Fitting a nanobody to a LytTR family protein

A surface that mixes oily and polar groups poses a chemical problem: a binder must shield the former from water without stranding the latter. The site considered here, on a LytTR family DNA-binding domain-containing protein from Limosilactobacillus, sets leucines and phenylalanines among charged and polar residues. All structures and changes in binding below are predictions, not measurements.

Target sequence: MNVNFSNILYISTTKFPHKLKIVTSNGQGEFSGDIKTIEQNYPLFFKASQSSLINLQNVETINTKKRLIKFSNNDYLKYSRSRSKELNNLYKSSQ

Starting nanobody: DVQLQASGGGSVQAGGSLRLSCVASQNISRFRALGWYRQVPGSQRERVALIFFGRPTYAGSVEGRFTISRDNAKNSIYLQMNNLKPEDSAVYYCRAVTRNDYWGQGTQVTVSS

Computed backbone of the complex, before any changes:
């Protein structure tokens, strides 16, 4: 995967097995892979749910009541309840 | 459960240098937020330096004088403090953030004029 990490907003699953969506500040694409493998090889991502990895540095806001992450392109991702404490601790530490 | 052991504090004259160390009981390579904070009695802890997803940031009052670093092989976080000033006197705490907040016990830095 040959994209600049700072431009990546998130990577998520698609309806097709082993096909992931990557969304950047400049657009989006699809590629073959699995969330688990990407997480293992690219530790700078934060796993927000079983279906998604995010670049926490590019999060615009977090709605803790609805468990929604908003990105600069106005996309939203829901994060899992089990990830809430770590996500919120990390996000607060960056502000 | 992660334990953090801070050391390296002491007394120094203004203009001097100190290097703080913080050793973790577990592998720190998985921590995405590692930092140093300081506290003067009667005040809240303030952030001094933070490595956040590999990128260091600093409080404005210490930028250019302090450097945070990490050594994953030694499970250690460091704060190099140069050109120290009396207002840098405080208890310095290291912090590691995962699902939980982990804090070191603190190490006293005293800078005399």
């Amino acid at each position: 995967m040959n994209v600049n990490f700072s431009n990546i907003l998130y990577i998520s699953t698609t309806k097709f097995p082993h096909k992931l969506k990557i969304v950047t500040s400049n657009g989006q694409g699809e590629f073959s892979g699995d969330i688990k493998t990407i997480e293992q090889n690219y530790p700078l991502f934060f796993k927000a749910s079983q279906s998604s990895l995010i670049n926490l540095q590019n999060v615009e806001t977090i709605n803790t009541k609805k468990r929604l992450i908003k990105f600069s392109n106005n996309d939203y991702l829901k994060y899992s309840r089990s990830r809430s404490k770590e996500l919120n601790n990390l996000y607060k530490s960056s502000q | 459960d992660v334990q953090l052991q801070a050391s390296g504090g002491g007394s120094v004259q203004a203009g001097g240098s100190l290097r703080l160390s913080c050793v973790a009981s577990q592998n720190i390579s998985r921590f995405r937020a590692l930092g140093w904070y300081r506290q003067v009695p009667g005040s809240q802890r303030e952030r001094v330096a933070l490595i956040f997803f590999g990128r260091p940031t600093y409080a404005g009052s210490v930028e250019g004088r302090f450097t945070i670093s990490r050594d994953n092989a030694k499970n250690s976080i460091y704060l190099q403090m140069n050109n120290l000033k009396p207002e840098d006197s405080a208890v310095y705490y290291c912090r590691a953030v995962t699902r939980n907040d982990y804090w070191g016990q603190g190490t006293q830095v005293t800078v005399s004029s």

Numbering runs sequentially along each chain, not by an antibody scheme. Every mutation is in the nanobody and is judged against the running best, initially the starting design, which has no reliably modelled binding position.

Problem. What happens with L50R in CDR2 and R99N in CDR3?

Solution. Predicted binding is weaker. Neither design settles convincingly on the target, so contacts offer no explanation, and both mutations are dropped.

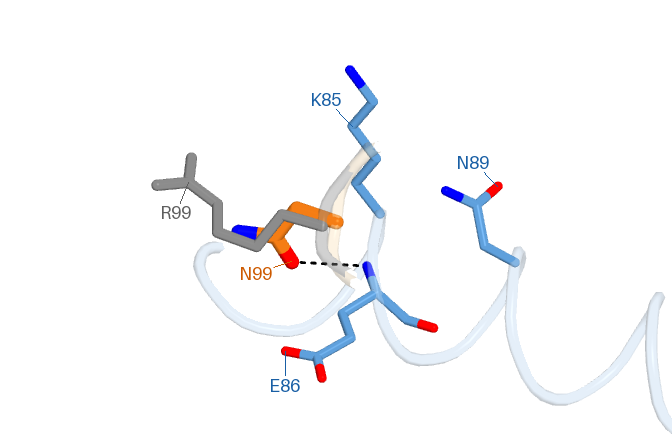
R99N near target K85, E86 and N89, with the old side chain gray, the new one orange and target residues blue. Dashes in these pictures mark polar contacts in a single prediction; only those that persist from model to model count as bonds in the text.

Problem. How do T98G and R99E, both in CDR3, fare together?

Solution. They bring a large predicted gain and enter the running best. A well-defined complex emerges, with the backbones of G98 and E99 hydrogen-bonding to target N89. Glycine may let the loop bend into place, and removing arginine may ease repulsion from target K85, but their effects cannot be separated.

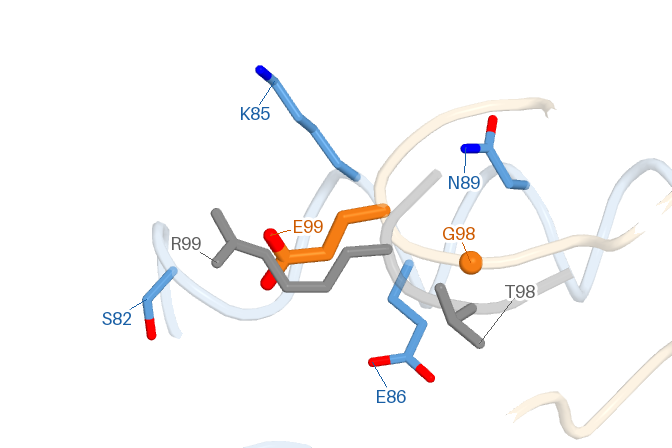
T98G and R99E near target S82, K85, E86 and N89.

Problem. What does A33L do in CDR1?

Solution. It is predicted to be damaging. Alanine grazes target L90 and S93, whereas leucine presses on S93. Nanobody R95 and N100 gain hydrogen bonds to target S93 and K85, but framework R47 loses its bonds to the backbone of target S93 and Q95. The added bulk probably shifts the fit, and A33 stays.

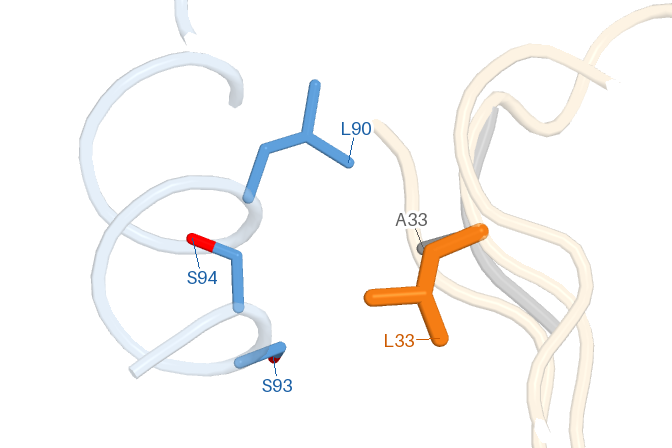
A33L beside target L90, S93 and S94.

Problem. What follows from R32L in CDR1?

Solution. Predicted binding is much weaker. R32 hydrogen-bonds to the backbone of target P43 and rests against L90, while the leucine variant has no dependable placement. Leucine cannot make that bond, which may matter in this particular background. R32 is kept.

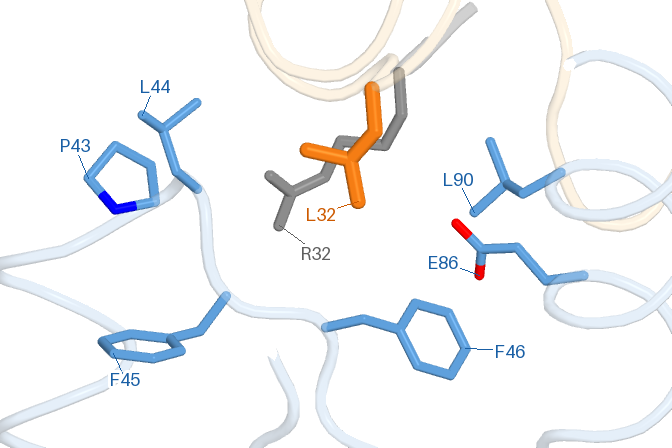
R32L among target P43, L44, F45, F46, E86 and L90.

Problem. How does R95H in CDR3 compare?

Solution. This variant is predicted to bind more weakly and is set aside. Arginine only brushes target S93, and the shorter histidine makes no consistent contact. So faint a contact explains little.

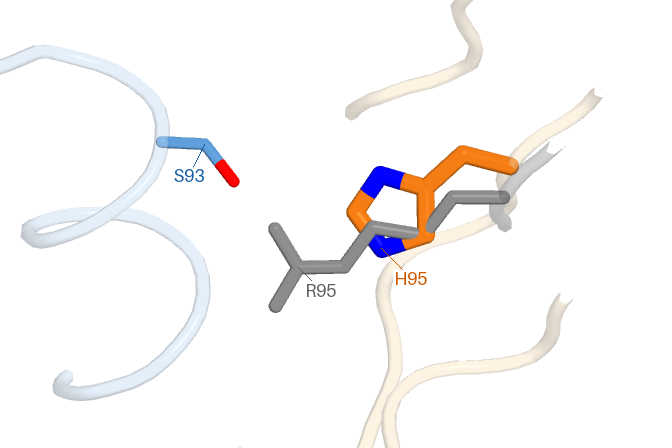
R95H near target S93.

Problem. What comes of pairing R55M in CDR2 with V97F in CDR3?

Solution. The result is a large predicted loss, so neither is kept. R55 lightly touches target Q57, and V97 nestles against target N89 and L90, but the variant cannot be placed with confidence. A phenyl ring might crowd that helix, though either mutation could be responsible.

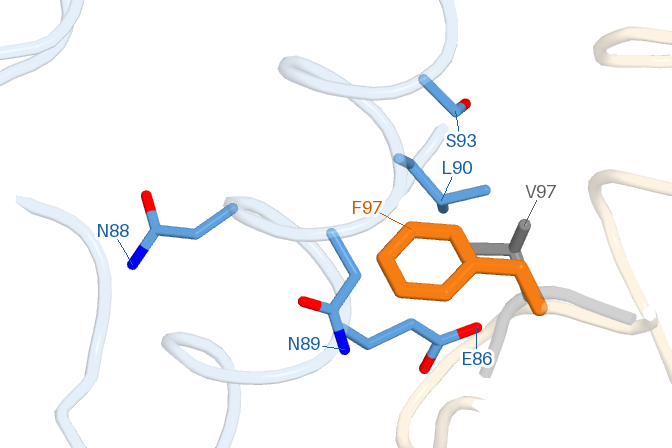
V97F, laid onto the earlier design's pose, with target E86, N88, N89, L90 and S93.

Problem. What about F52Q in CDR2 together with N100Q in CDR3?

Solution. The pair is predicted to be severely damaging and is discarded. F52 lies against target L56, Q57, L90 and S94, while N100 just reaches target N89. With both changed, the binding position becomes uncertain. Putting a polar amide against leucines is a plausible cause, but this variant cannot establish it.

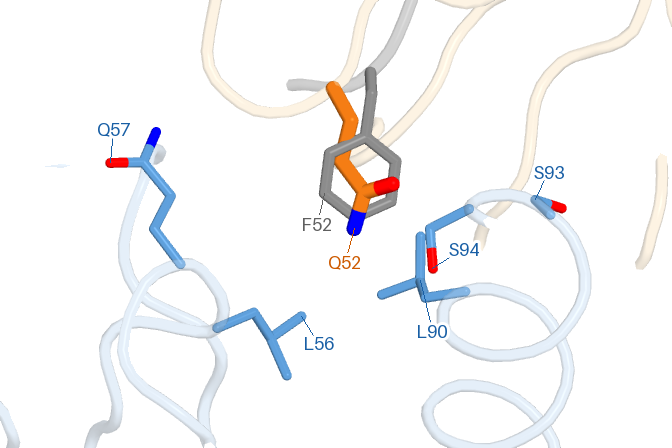
F52Q facing target L56, Q57, L90, S93 and S94.

Problem. What does F52L do in CDR2?

Solution. Predicted binding is far weaker, and no reliable complex forms in the model. Leucine is still nonpolar, so the broad ring of F52, which stays, seems important for spanning target L56, Q57, L90 and S94.

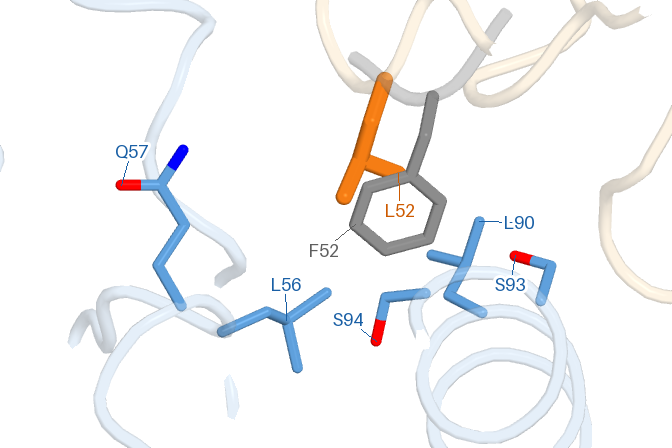
F52L facing target L56, Q57, L90, S93 and S94.

Problem. What is the effect of N100Q alone in CDR3?

Solution. It is predicted to be tolerated, with essentially no change, and N100 remains. Either amide merely skims target N89. This points to F52Q as the main liability in the earlier pair.

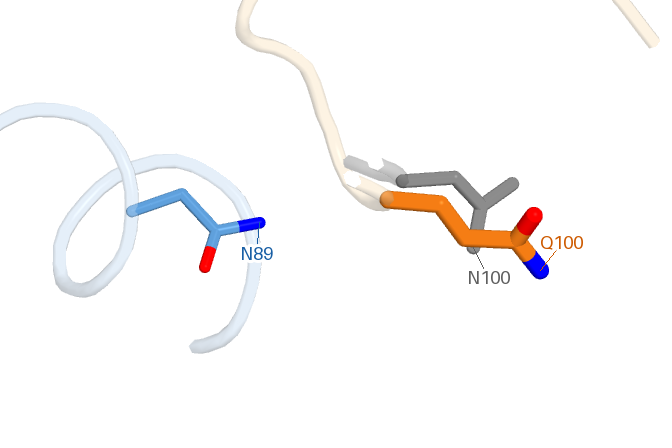
N100Q near target N89.

Problem. How does F53D fare in CDR2?

Solution. It causes a large predicted loss and is dropped. F53 covers target L44, L56 and L90, whereas the aspartate variant finds no convincing position. Burying a charge among leucines probably costs too much.

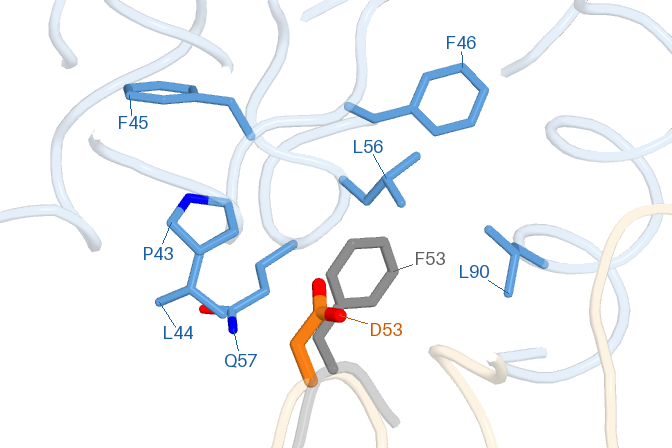
F53D among target P43, L44, F45, F46, L56, Q57 and L90.

Problem. What results from E99Y in CDR3?

Solution. Predicted binding is stronger, and Y99 joins the running best. The backbone bond to target N89 persists, tyrosine leans on target K85, and nanobody N100 gains a hydrogen bond to that lysine. A ring lying along lysine's hydrocarbon stem may be helpful in this setting.

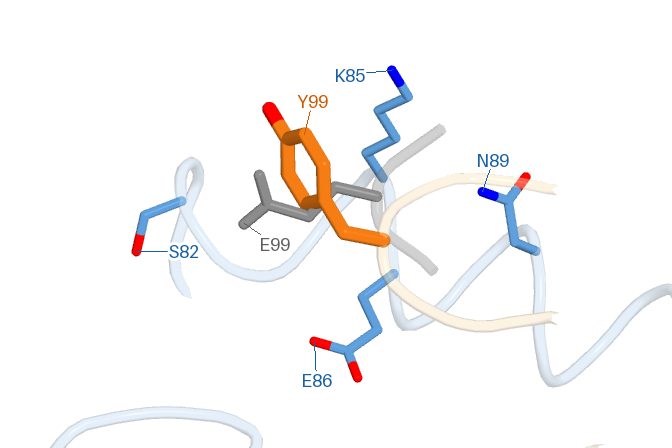
E99Y near target S82, K85, E86 and N89.

Problem. What happens with F53V in CDR2?

Solution. It is predicted to be advantageous and is carried forward. Valine keeps the ring's contacts with target L44 and L56, gives up F45, F46 and L90, and picks up F5 and Q57, also bonding to Q57 through its backbone. Nanobody F52 leaves Q57. Nanobody R32 now meets target F46 and forms a salt bridge with E86, though it nears positively charged R83. A smaller nonpolar side chain apparently lets the loops reseat.

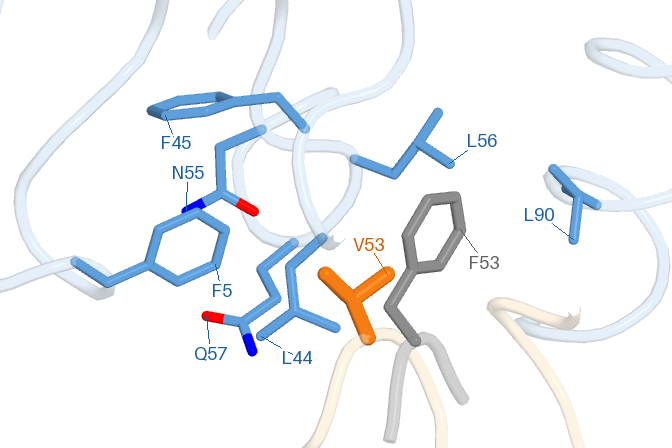
F53V among target F5, L44, F45, N55, L56, Q57 and L90.

Problem. With Y99 and V53 in place, what does A33L do in CDR1?

Solution. Predicted binding is again weaker. Where alanine grazes target L90 and S93, leucine pushes against S93 and S94. Nanobody R95 gains a bond to S93, but F52 loses target L90 and Y99 loses its backbone bond to target N89. Extra bulk seems to displace useful neighbors, so A33 stays.

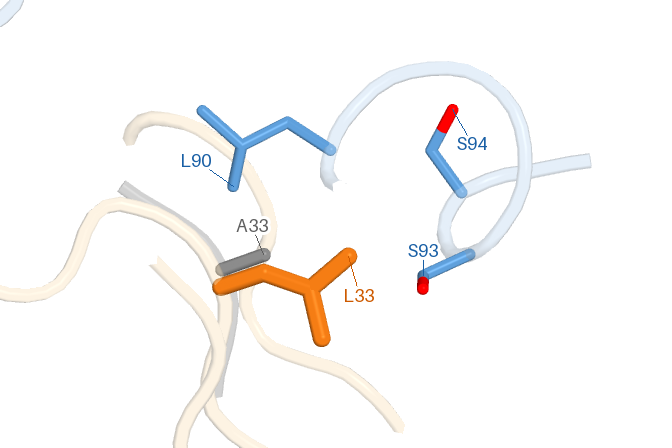
A33L beside target L90, S93 and S94.

Problem. How does F52L in CDR2 fare in this background?

Solution. The variant is predicted to bind more weakly and is not kept. Phenylalanine reaches target L56, L90 and S94, but leucine reaches only L56. Nanobody Y37, L50 and R95 gain contacts around target S93 and S94, while R47 loses its bond to the S93 backbone and V53 stops packing on target Q57. The rearrangement apparently cannot replace the ring's coverage.

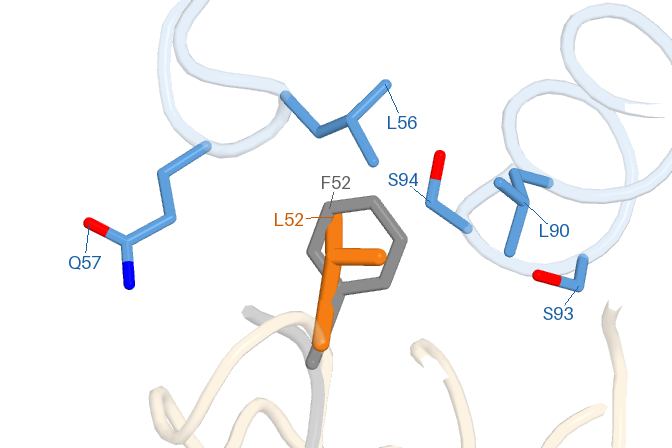
F52L facing target L56, Q57, L90, S93 and S94.

Problem. What does Y99E do in CDR3?

Solution. Predicted binding is about unchanged, and Y99 stays. Glutamate also rests on target K85, and although its backbone bond to target N89 disappears, nanobody D101 bonds to N89 instead. Tyrosine's earlier advantage therefore seems to depend on its surroundings.

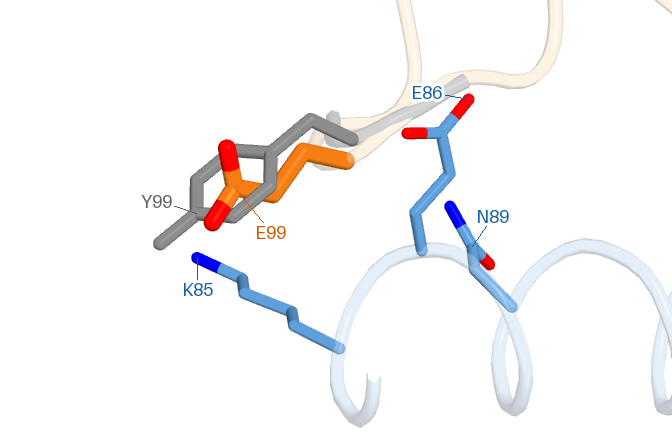
Y99E near target K85, E86 and N89.

Problem. What follows from R32W in CDR1?

Solution. It is predicted to be highly damaging and is discarded. R32 bonds to the backbone of target P43 and F45, lies on F46 and L90, and pairs with E86. With tryptophan the complex is no longer well defined, perhaps because the rigid double ring does not fit this space.

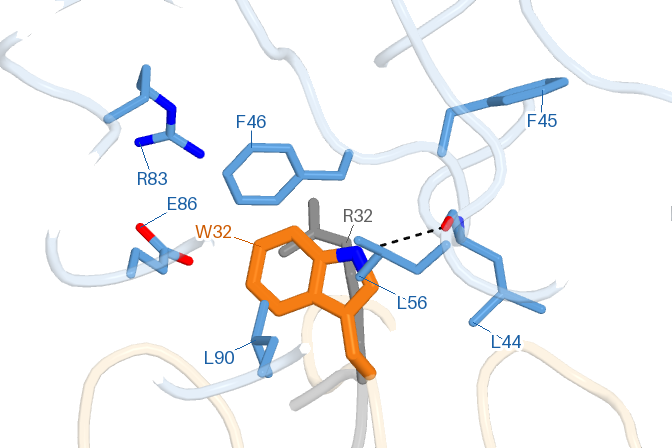
R32W among target L44, F45, F46, L56, R83, E86 and L90.

Problem. How does R95L in CDR3 compare?

Solution. It gives a predicted loss, so R95 remains. The light touch on target S93 vanishes. Nanobody D101 gains a bond to target N89, but Y99 loses its own, and F52 leaves target L90. Since histidine also fares worse, arginine may support the interface indirectly.

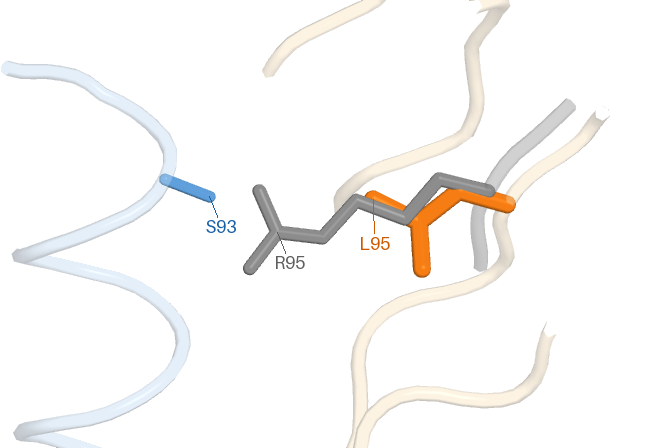
R95L near target S93.

Problem. With Y99 and V53 present, what does R32L do in CDR1?

Solution. This variant is predicted to bind more tightly and becomes the running best. Arginine's hydrogen bonds and its salt bridge to target E86 go, as does its closeness to like-charged R83. Leucine packs against target L44, F46 and L90. The same mutation brings a large predicted loss alongside F53 and E99. Plausibly, F53V frees nonpolar surface for leucine to cover, although position 99 also differs.

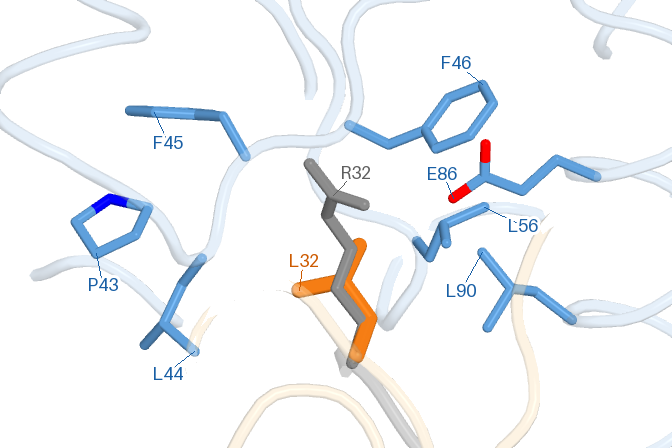
R32L among target P43, L44, F45, F46, L56, E86 and L90.

Problem. What results from V53H in CDR2?

Solution. Predicted binding is much weaker, and V53 stays. Valine fits against target F5, L44, L56 and Q57, with a backbone bond to Q57, whereas the histidine variant has no trustworthy placement. As with aspartate, a polar group probably suits this oily patch poorly.

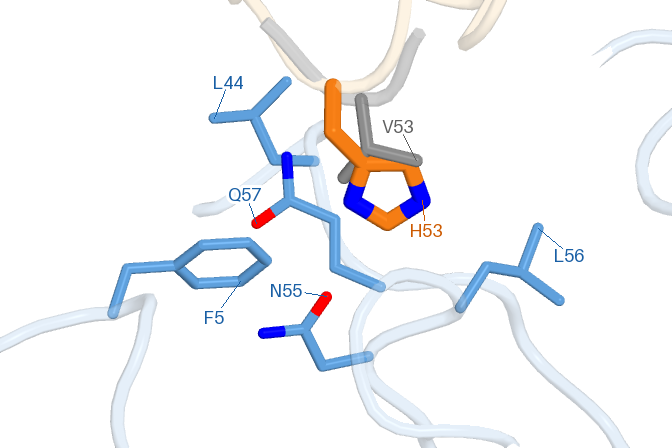
V53H among target F5, L44, N55, L56 and Q57.

The best design overall carries R32L, F53V, T98G and R99Y relative to the start. It has a confidently modelled interface and far stronger predicted binding.

Final nanobody: DVQLQASGGGSVQAGGSLRLSCVASQNISRFLALGWYRQVPGSQRERVALIFVGRPTYAGSVEGRFTISRDNAKNSIYLQMNNLKPEDSAVYYCRAVGYNDYWGQGTQVTVSS

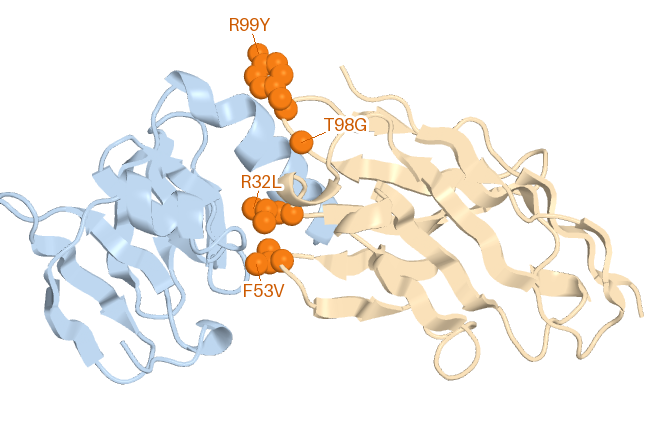
The final complex, with the target pale blue, the nanobody pale orange and side chains that differ from the start as orange spheres.

The predictions favor nonpolar coverage of target F5, L44, F46, L56 and L90. The nanobody supplies it with a broad aromatic ring at 52, a compact valine at 53 and, once V53 and Y99 are present, leucine at 32. Along the target helix, V97 packs on N89, L90 and S93, while the backbones of G98 and Y99 bond to N89. Tyrosine or glutamate at 99 can lie against target K85, and N100 bonds to that lysine. Nanobody R47 holds the backbone of target S93 and Q95, and R55 bonds to target Q57.

The predictions also favor a small residue at 33 and arginine at 95. They argue against polar or charged side chains at 53, replacing the ring at 52, and tryptophan at 32. Position 32 shows that a side chain's predicted value can reverse when the residues around it change.